The target is an ArsR family transcriptional regulator from Methanosarcina.

Target sequence: MKKYIFTAFAVGMMRSNLITILLSSEKRTNLLILLKEKPRTIEEINNELDTNSVAILPQLKKLKENGLVIQEKKIYKLSLLGKIIVRKMDSLVKAFRRLENDCK

Starting nanobody, numbered sequentially along the chain: QVQLVESGGGLVQAGGSLRLSCVVSGSTFSSYDMGWYRQAPGKQRELVAAISTRGSTTYVDSVKGRFTISKDNAKKTVYLQMNSLKPEDTADYFCNLVILGDDIQQVWGQGTQVTVSS

Folding the sequences together gives this model.
Amino acid sequence: MKKYIFTAFAVGMMRSNLITILLSSEKRTNLLILLKEKPRTIEEINNELDTNSVAILPQLKKLKENGLVIQEKKIYKLSLLGKIIVRKMDSLVKAFRRLENDCK
Amino acid sequence: QVQLVESGGGLVQAGGSLRLSCVVSGSTFSSYDMGWYRQAPGKQRELVAAISTRGSTTYVDSVKGRFTISKDNAKKTVYLQMNSLKPEDTADYFCNLVILGDDIQQVWGQGTQVTVSS
């Protein structure tokens, strides 16, 4: 009984769409990788990703709402969770590329 | 106190064209990134097109080649030319701009309805 309750609680604590949020948008993935290097202003993000504030703000909002990014005025940075997720994501992407190459 | 007023929406047959306008009142027009969003019934608001202060443009894939965003600094107006309209383009269209001061502010218009009949 404890095992099933703990498993159900763990599933309830993880947002079911976190993987979907990350994998459904190359823009969001690139944004996370960019912020891994250092905190950045929105102007720096726009310049580095060749985008603009109207286009990038919805992506930043979605990352904030899911706890991956923290905003301080015009500066955005990864949360602790965001840093962990980006490290795991890079490892997962590399594993997928290896599997795809082996399987065609 | 920047305000946005959209116009140009309406009912159009599939394959037709509409031109949306967004007039900006208030301070300096050329200092803002601007764009168009849309929201269909039961769906979340999505970006359609954006234009930077330097004039570079971004489009959602579903409208590339059909929609064109442009601006006229003298008239303080942003346009969305919508060609080859499809029923799935039916939505409320909202003008948006971003003000980068000490904080980030977004300003939204009231919306203009576009309905594309088959």

All structures and binding effects here are a computer's predictions, plausible perhaps, but not measured.

The first mutant is L100M, in the binder's CDR3 loop, where Leu100 rests against the target's helical residues Ile42 and Glu43. Predicted affinity falls relative to the parent, our best design so far, so we keep leucine. The mutant has no reliable placement on the target; perhaps flexible methionine fits this patch less well than a branched side chain.

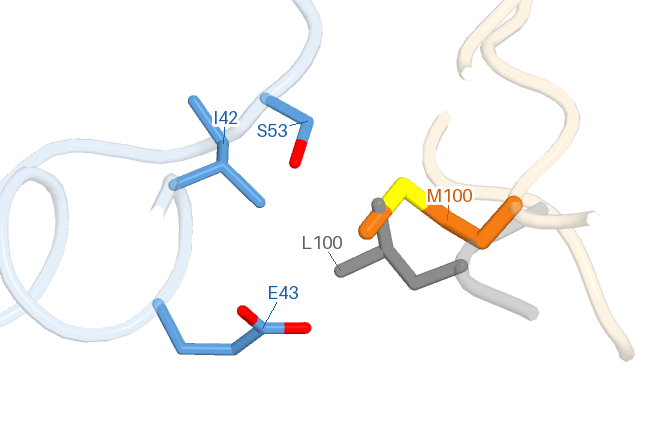
L100M beside target Ile42, Glu43 and Ser53, with the old side chain gray, the new one orange and target residues blue. Each close-up shows one of several predicted models, with close polar atoms joined by dashes; a bond that most other predictions lack is treated as absent in the text.

Next come V98I and G101Y, both in CDR3. Val98 touches the target's Ser53, Val54 and Leu57, while the Gly101 backbone hydrogen-bonds to target Lys74. Predicted binding is essentially unchanged, and the parent stays. Yet the nanobody sits differently, with Ile98 grazing target Leu81 and Ile84, and Tyr101 against target Ile19. The tie therefore doesn't show that the original site accepts either change.

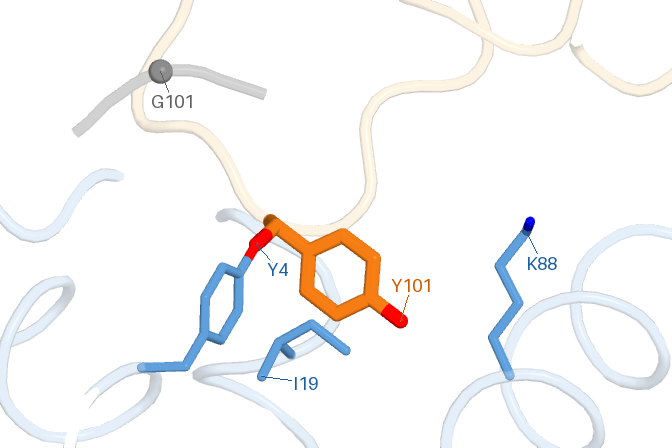
G101Y near target Tyr4, Ile19 and Lys88, with the old binder laid onto the new pose.

Now we combine V98M, G101T, D103E and Q106F. Besides the two positions just discussed, this alters Asp103, which brushes target Lys73 and Lys74, and Gln106, which leans on target Leu57. Computed binding goes down sharply. No dependable complex emerges, and although crowding around target Leu57 is conceivable, we cannot single out a cause.

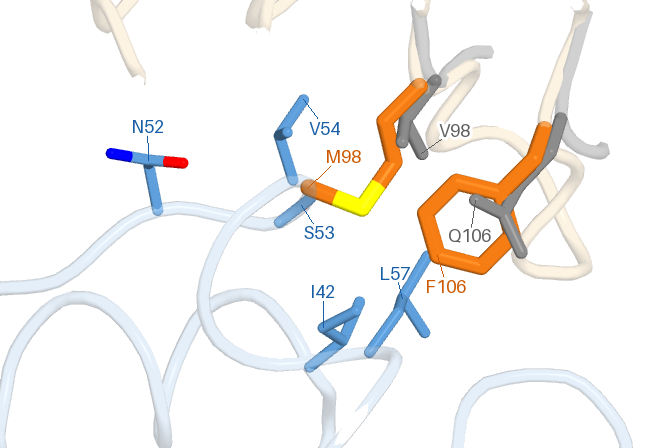
V98M and Q106F laid onto the parent's pose, with target Ile42, Asn52, Ser53, Val54 and Leu57.

I104L moves a methyl branch in a CDR3 residue nestled among the target's Ile42, Leu57, Lys74 and Tyr76. The change is predicted to be harmful. Of those partners, Leu104 keeps only Ile42 and Leu57. The binder's Leu100 also loses its packing, and Gly101 its hydrogen bond, suggesting that isoleucine's shape helps seat the whole loop.

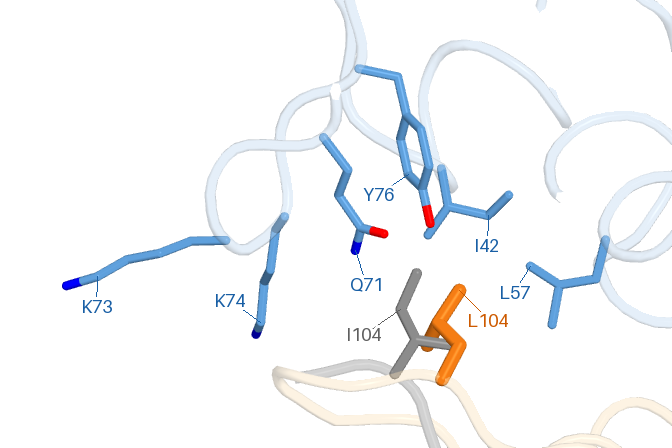
I104L among target Ile42, Leu57, Lys74 and Tyr76.

What about L100Y with I104E? Both original side chains lie against target Ile42. The pair is computed to be strongly unfavorable. There is no trustworthy pose to inspect, but putting a charge into the largely nonpolar surroundings of binder position 104 is probably costly, and tyrosine's bulk may add to that.

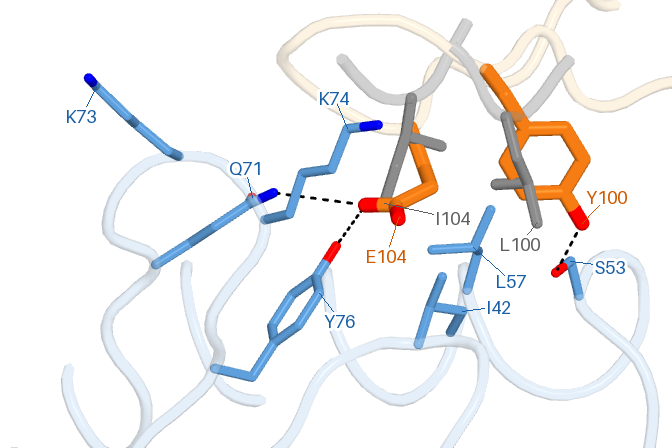
I104E and L100Y with target Ile42, Leu57, Lys74 and Tyr76.

V98F and Q106V replace two binder residues that share target Leu57 as a partner, enlarging one and shortening the other. Predicted affinity falls steeply. The binder finds no convincing position, possibly because a phenyl ring needs more room than valine leaves, though losing glutamine could also matter.

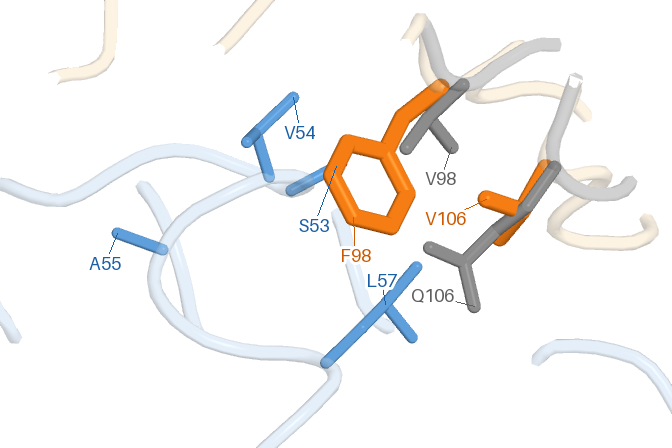
V98F and Q106V laid onto the parent's pose, beside target Ser53, Val54, Ala55 and Leu57.

Now take V98I alone, adding a single carbon where Val98 meets target Ser53, Val54 and Leu57. Predicted binding is greatly reduced. The placement becomes uncertain, and recall that the earlier mutant containing Ile98 moved elsewhere. Both results suggest very little spare room against this helix.

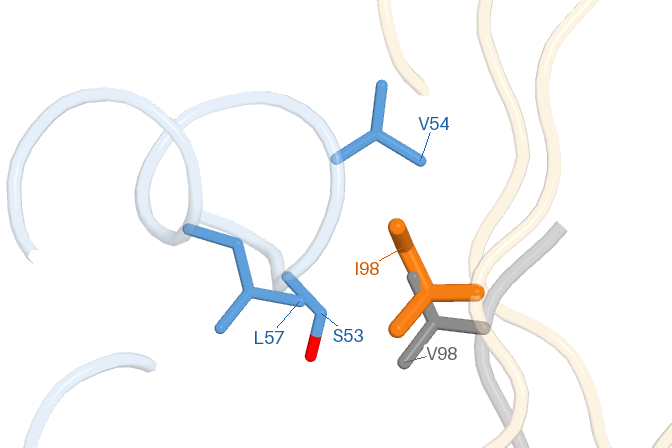
V98I facing target Ser53, Val54 and Leu57.

The next mutant pairs L100I, at the contact with target Ile42 and Glu43, with Q106E, at the contact with target Leu57. Predicted affinity rises, and this becomes the parent. Ile100 retains leucine's partners, while Glu106 stays against Leu57 and adds a salt bridge to target Lys61. Glutamate offers nearly glutamine's shape with a complementary charge, which is a likely explanation, although neither change is tested alone.

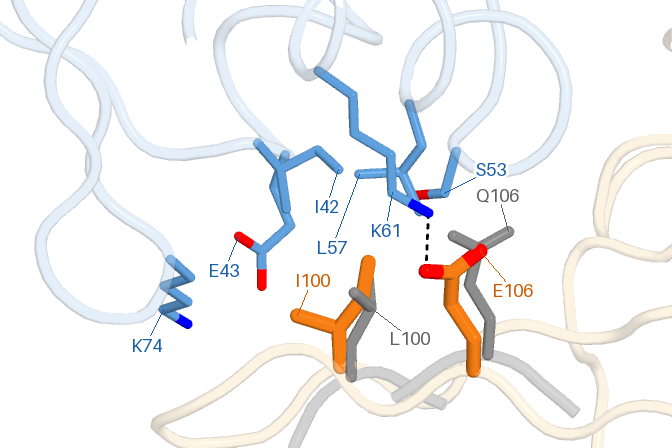
L100I and Q106E with target Ile42, Glu43, Leu57 and Lys61.

On this parent we try S52L and N96E. The binder's Ser52, in CDR2, sits against the target's loop residue Asn52, and Asn96 in CDR3 just reaches target Val54. Computed binding goes far down. With no credible bound arrangement, we cannot separate the effect of added bulk from that of added charge.

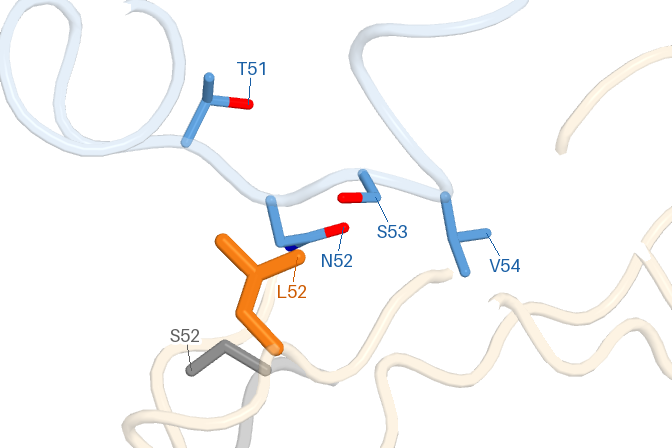
S52L laid onto the parent's pose, near target Thr51, Asn52, Ser53 and Val54.

S52L by itself alters only the serine touching target Asn52. It is predicted to be very harmful. Again the complex is unresolved, so leucine alone could account for the previous result. In this parent, CDR2 may be poorly positioned to accommodate the larger side chain.

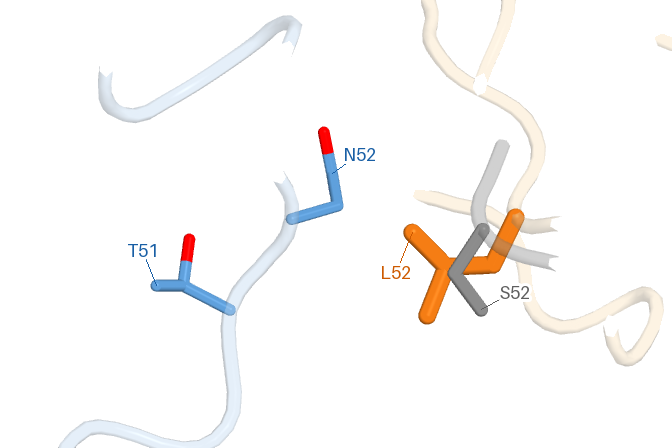
S52L next to target Thr51 and Asn52.

Consider T28D, T58E, D102Y and Q105E together. The binder's Thr28 and Gln105 have no lasting target contact, Thr58 in CDR2 touches target Ala55, and Asp102 skims target Lys73 and Lys74. Predicted binding is about the same, so the parent stays.

Glu58 forms a salt bridge with target Lys27 and a hydrogen bond to target Thr51, while the other new residues remain peripheral. Binder Asn96 settles against target Val54, but Ile100 lets go of target Glu43, and Asp103 of target Lys73. Gains and losses may simply cancel.

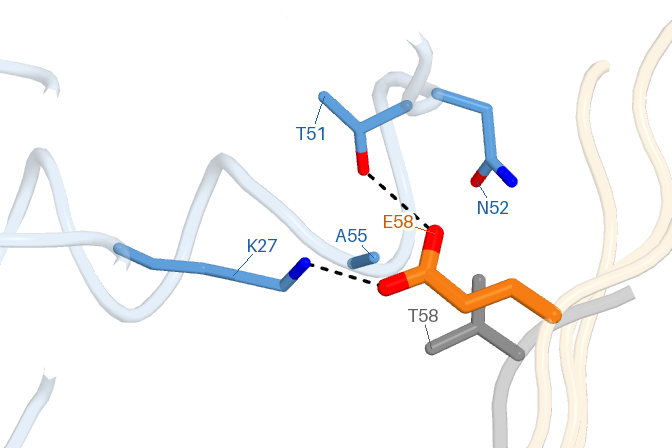
T58E with target Lys27, Thr51, Asn52 and Ala55.

Another mutant carries D33N, I100L, G101A and I104H. Asp33, in CDR1, touches target Asn52 and hydrogen-bonds to both the side chain and backbone of target Ser53. The other three form the CDR3 contacts around target Ile42 and Lys74. Predicted affinity falls a long way. No clear pose remains; polar histidine in place of Ile104 is one suspect, and the loss of Asp33's charge another.

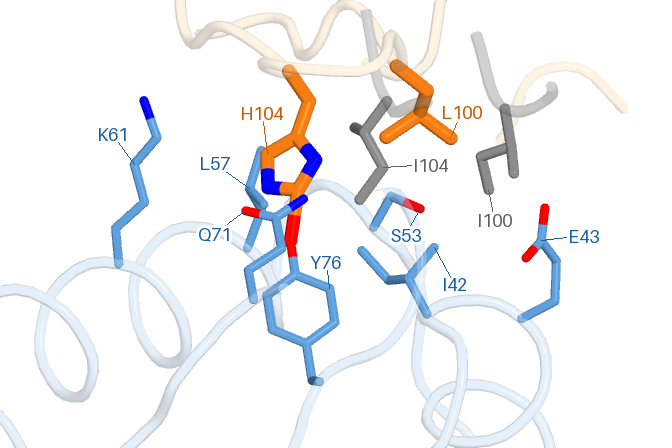
I104H and I100L with target Ile42, Glu43, Leu57 and Tyr76.

We turn to M34T, S52T, V98E and D102Y. The binder's Met34 and Asp102 make only glancing contacts, whereas Ser52 meets target Asn52 and Val98 meets the helix bearing target Val54 and Leu57. The combination is computed to be highly unfavorable. It yields no reliable contacts, though burying glutamate in valine's snug spot seems a likely contributor.

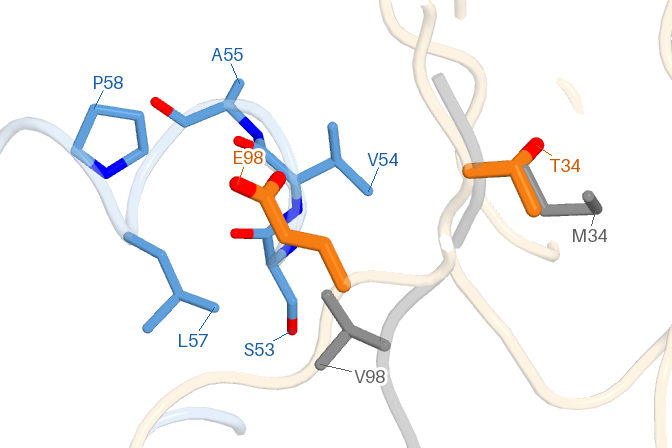
V98E and M34T laid onto the parent's pose, with target Ser53, Val54, Ala55, Leu57 and Pro58.

D33V puts a nonpolar side chain where the binder's aspartate hydrogen-bonds to target Ser53. Predicted binding is severely reduced. The nanobody can no longer be placed with confidence. Valine's side chain cannot form those hydrogen bonds, which suggests that they anchor the interface.

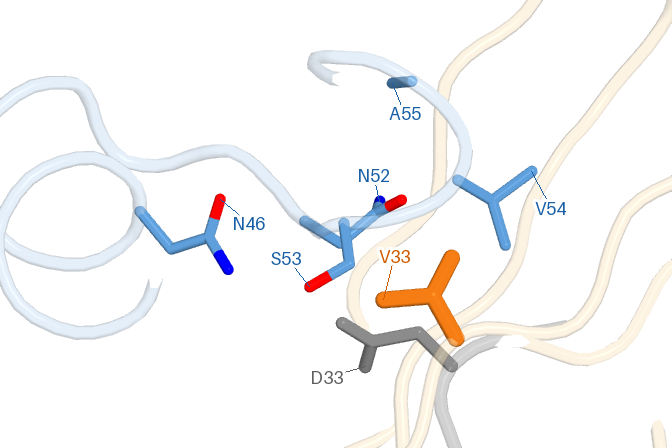
D33V laid onto the parent's pose, near target Asn46, Asn52 and Ser53.

Next, S52L is paired with D102E, changing the serine beside target Asn52 and lengthening the acid near target Lys73 and Lys74. Computed binding goes down heavily. As with S52L alone, no settled complex appears, so the longer acid offers no evident compensation.

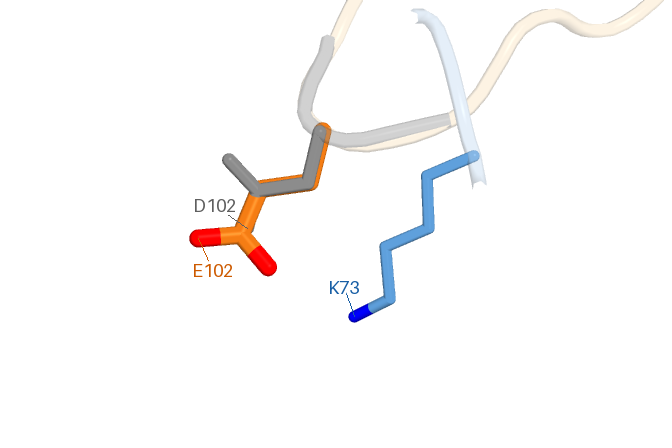
D102E beside target Lys73.

Suppose S52L comes with T58E instead, replacing the CDR2 residues that touch target Asn52 and Ala55. Predicted affinity falls, though less than with S52L alone, and we keep the parent. This time Leu52 lies against target Asn52, and Glu58 again bonds with target Lys27 and Thr51. Those polar contacts appear to offset part of leucine's cost.

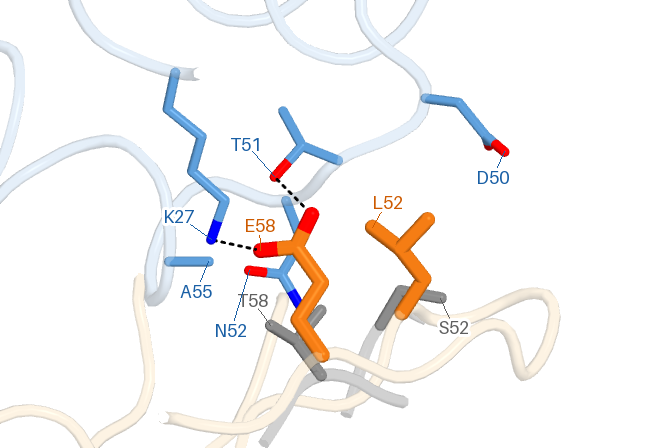
T58E and S52L with target Lys27, Asp50, Thr51, Asn52 and Ala55.

I51P changes a CDR2 isoleucine that has only slight contact with target Asn52. Proline is predicted to be helpful, and the mutant becomes the parent. The Pro51 backbone hydrogen-bonds to target Asn52. Binder Ser52 now hydrogen-bonds to target Asp50 and touches target Thr51, and binder Arg54 bonds to the backbone of target Asn47. Proline restricts the backbone, so it may hold CDR2 in a shape that matches this target loop.

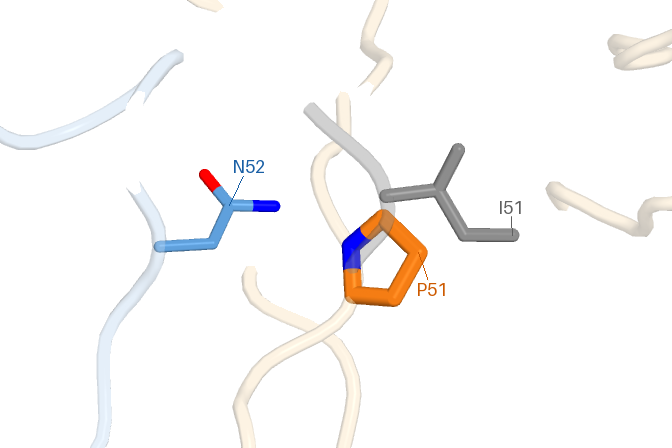
I51P beside target Asn52.

To that parent we add S52L, R54H, T58E and D102E. Ser52 contacts target Asp50 and Thr51, and Arg54 bonds to target Asn47 and forms a salt bridge with Asp50. Thr58 now lacks a steady partner, and Asp102 hovers by target Lys73 and Lys74. Predicted binding is improved, and all four changes are kept.

Leu52 rests on target Asp50 and Thr51. His54 gives up the salt bridge but keeps arginine's other contacts and adds a hydrogen bond to the side chain of target Asn47. Glu58 pairs with target Lys27, while Glu102 stays marginal. Binder Asp33 gains a hydrogen bond to target Asn46, and Thr53 to the backbone of target Thr51. Pro51 may have made room for leucine, but none of the four changes can be credited individually.

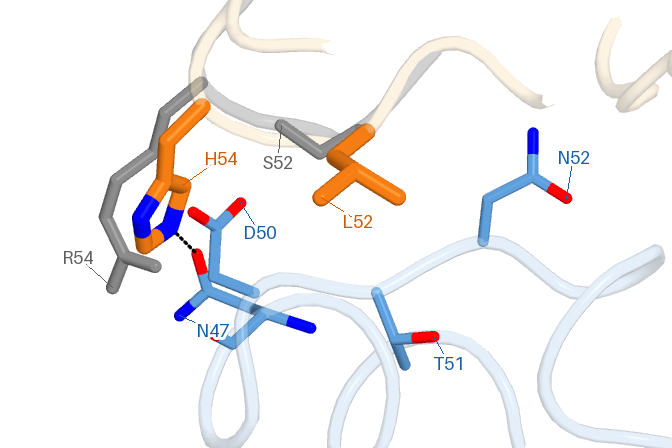
R54H and S52L with target Asn47, Asp50, Thr51 and Asn52.

This is the best design overall, with predicted binding greatly improved over the start and a confidently modelled interface. It carries I51P, S52L, R54H, T58E, L100I, D102E and Q106E.

Final sequence: QVQLVESGGGLVQAGGSLRLSCVVSGSTFSSYDMGWYRQAPGKQRELVAAPLTHGSTEYVDSVKGRFTISKDNAKKTVYLQMNSLKPEDTADYFCNLVIIGEDIQEVWGQGTQVTVSS

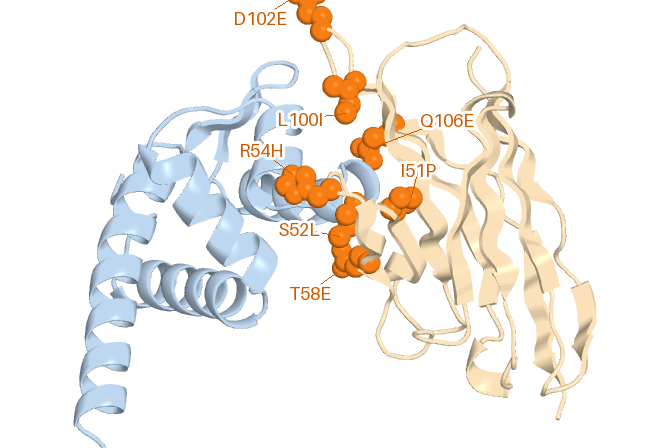
The final complex, with the target pale blue, the binder pale orange and side chains that differ from the start as orange spheres.

So what does this target want? The predictions favor closely fitted, branched nonpolar side chains in CDR3: Val98 against target Val54 and Leu57, isoleucine or leucine at 100 against target Ile42, and Ile104 among target Ile42, Leu57 and Tyr76. The binder's framework residues Tyr37 and Leu47, never varied, cover target Val54 and Ala55.

Around that core, the predictions favor polar partners: Asp33 for target Ser53 and Asn46, the Gly101 backbone for target Lys74, and glutamates at 58 and 106 for target Lys27 and Lys61. In CDR2 they favor Pro51, with Leu52, Thr53 and His54 following the target's surface from Asn47 to Thr51.

They argue against enlarging or charging binder position 98, making 33 nonpolar, putting methionine at 100, or replacing Ile104 even with leucine. Leucine at 52 is best avoided unless the surrounding loop changes with it.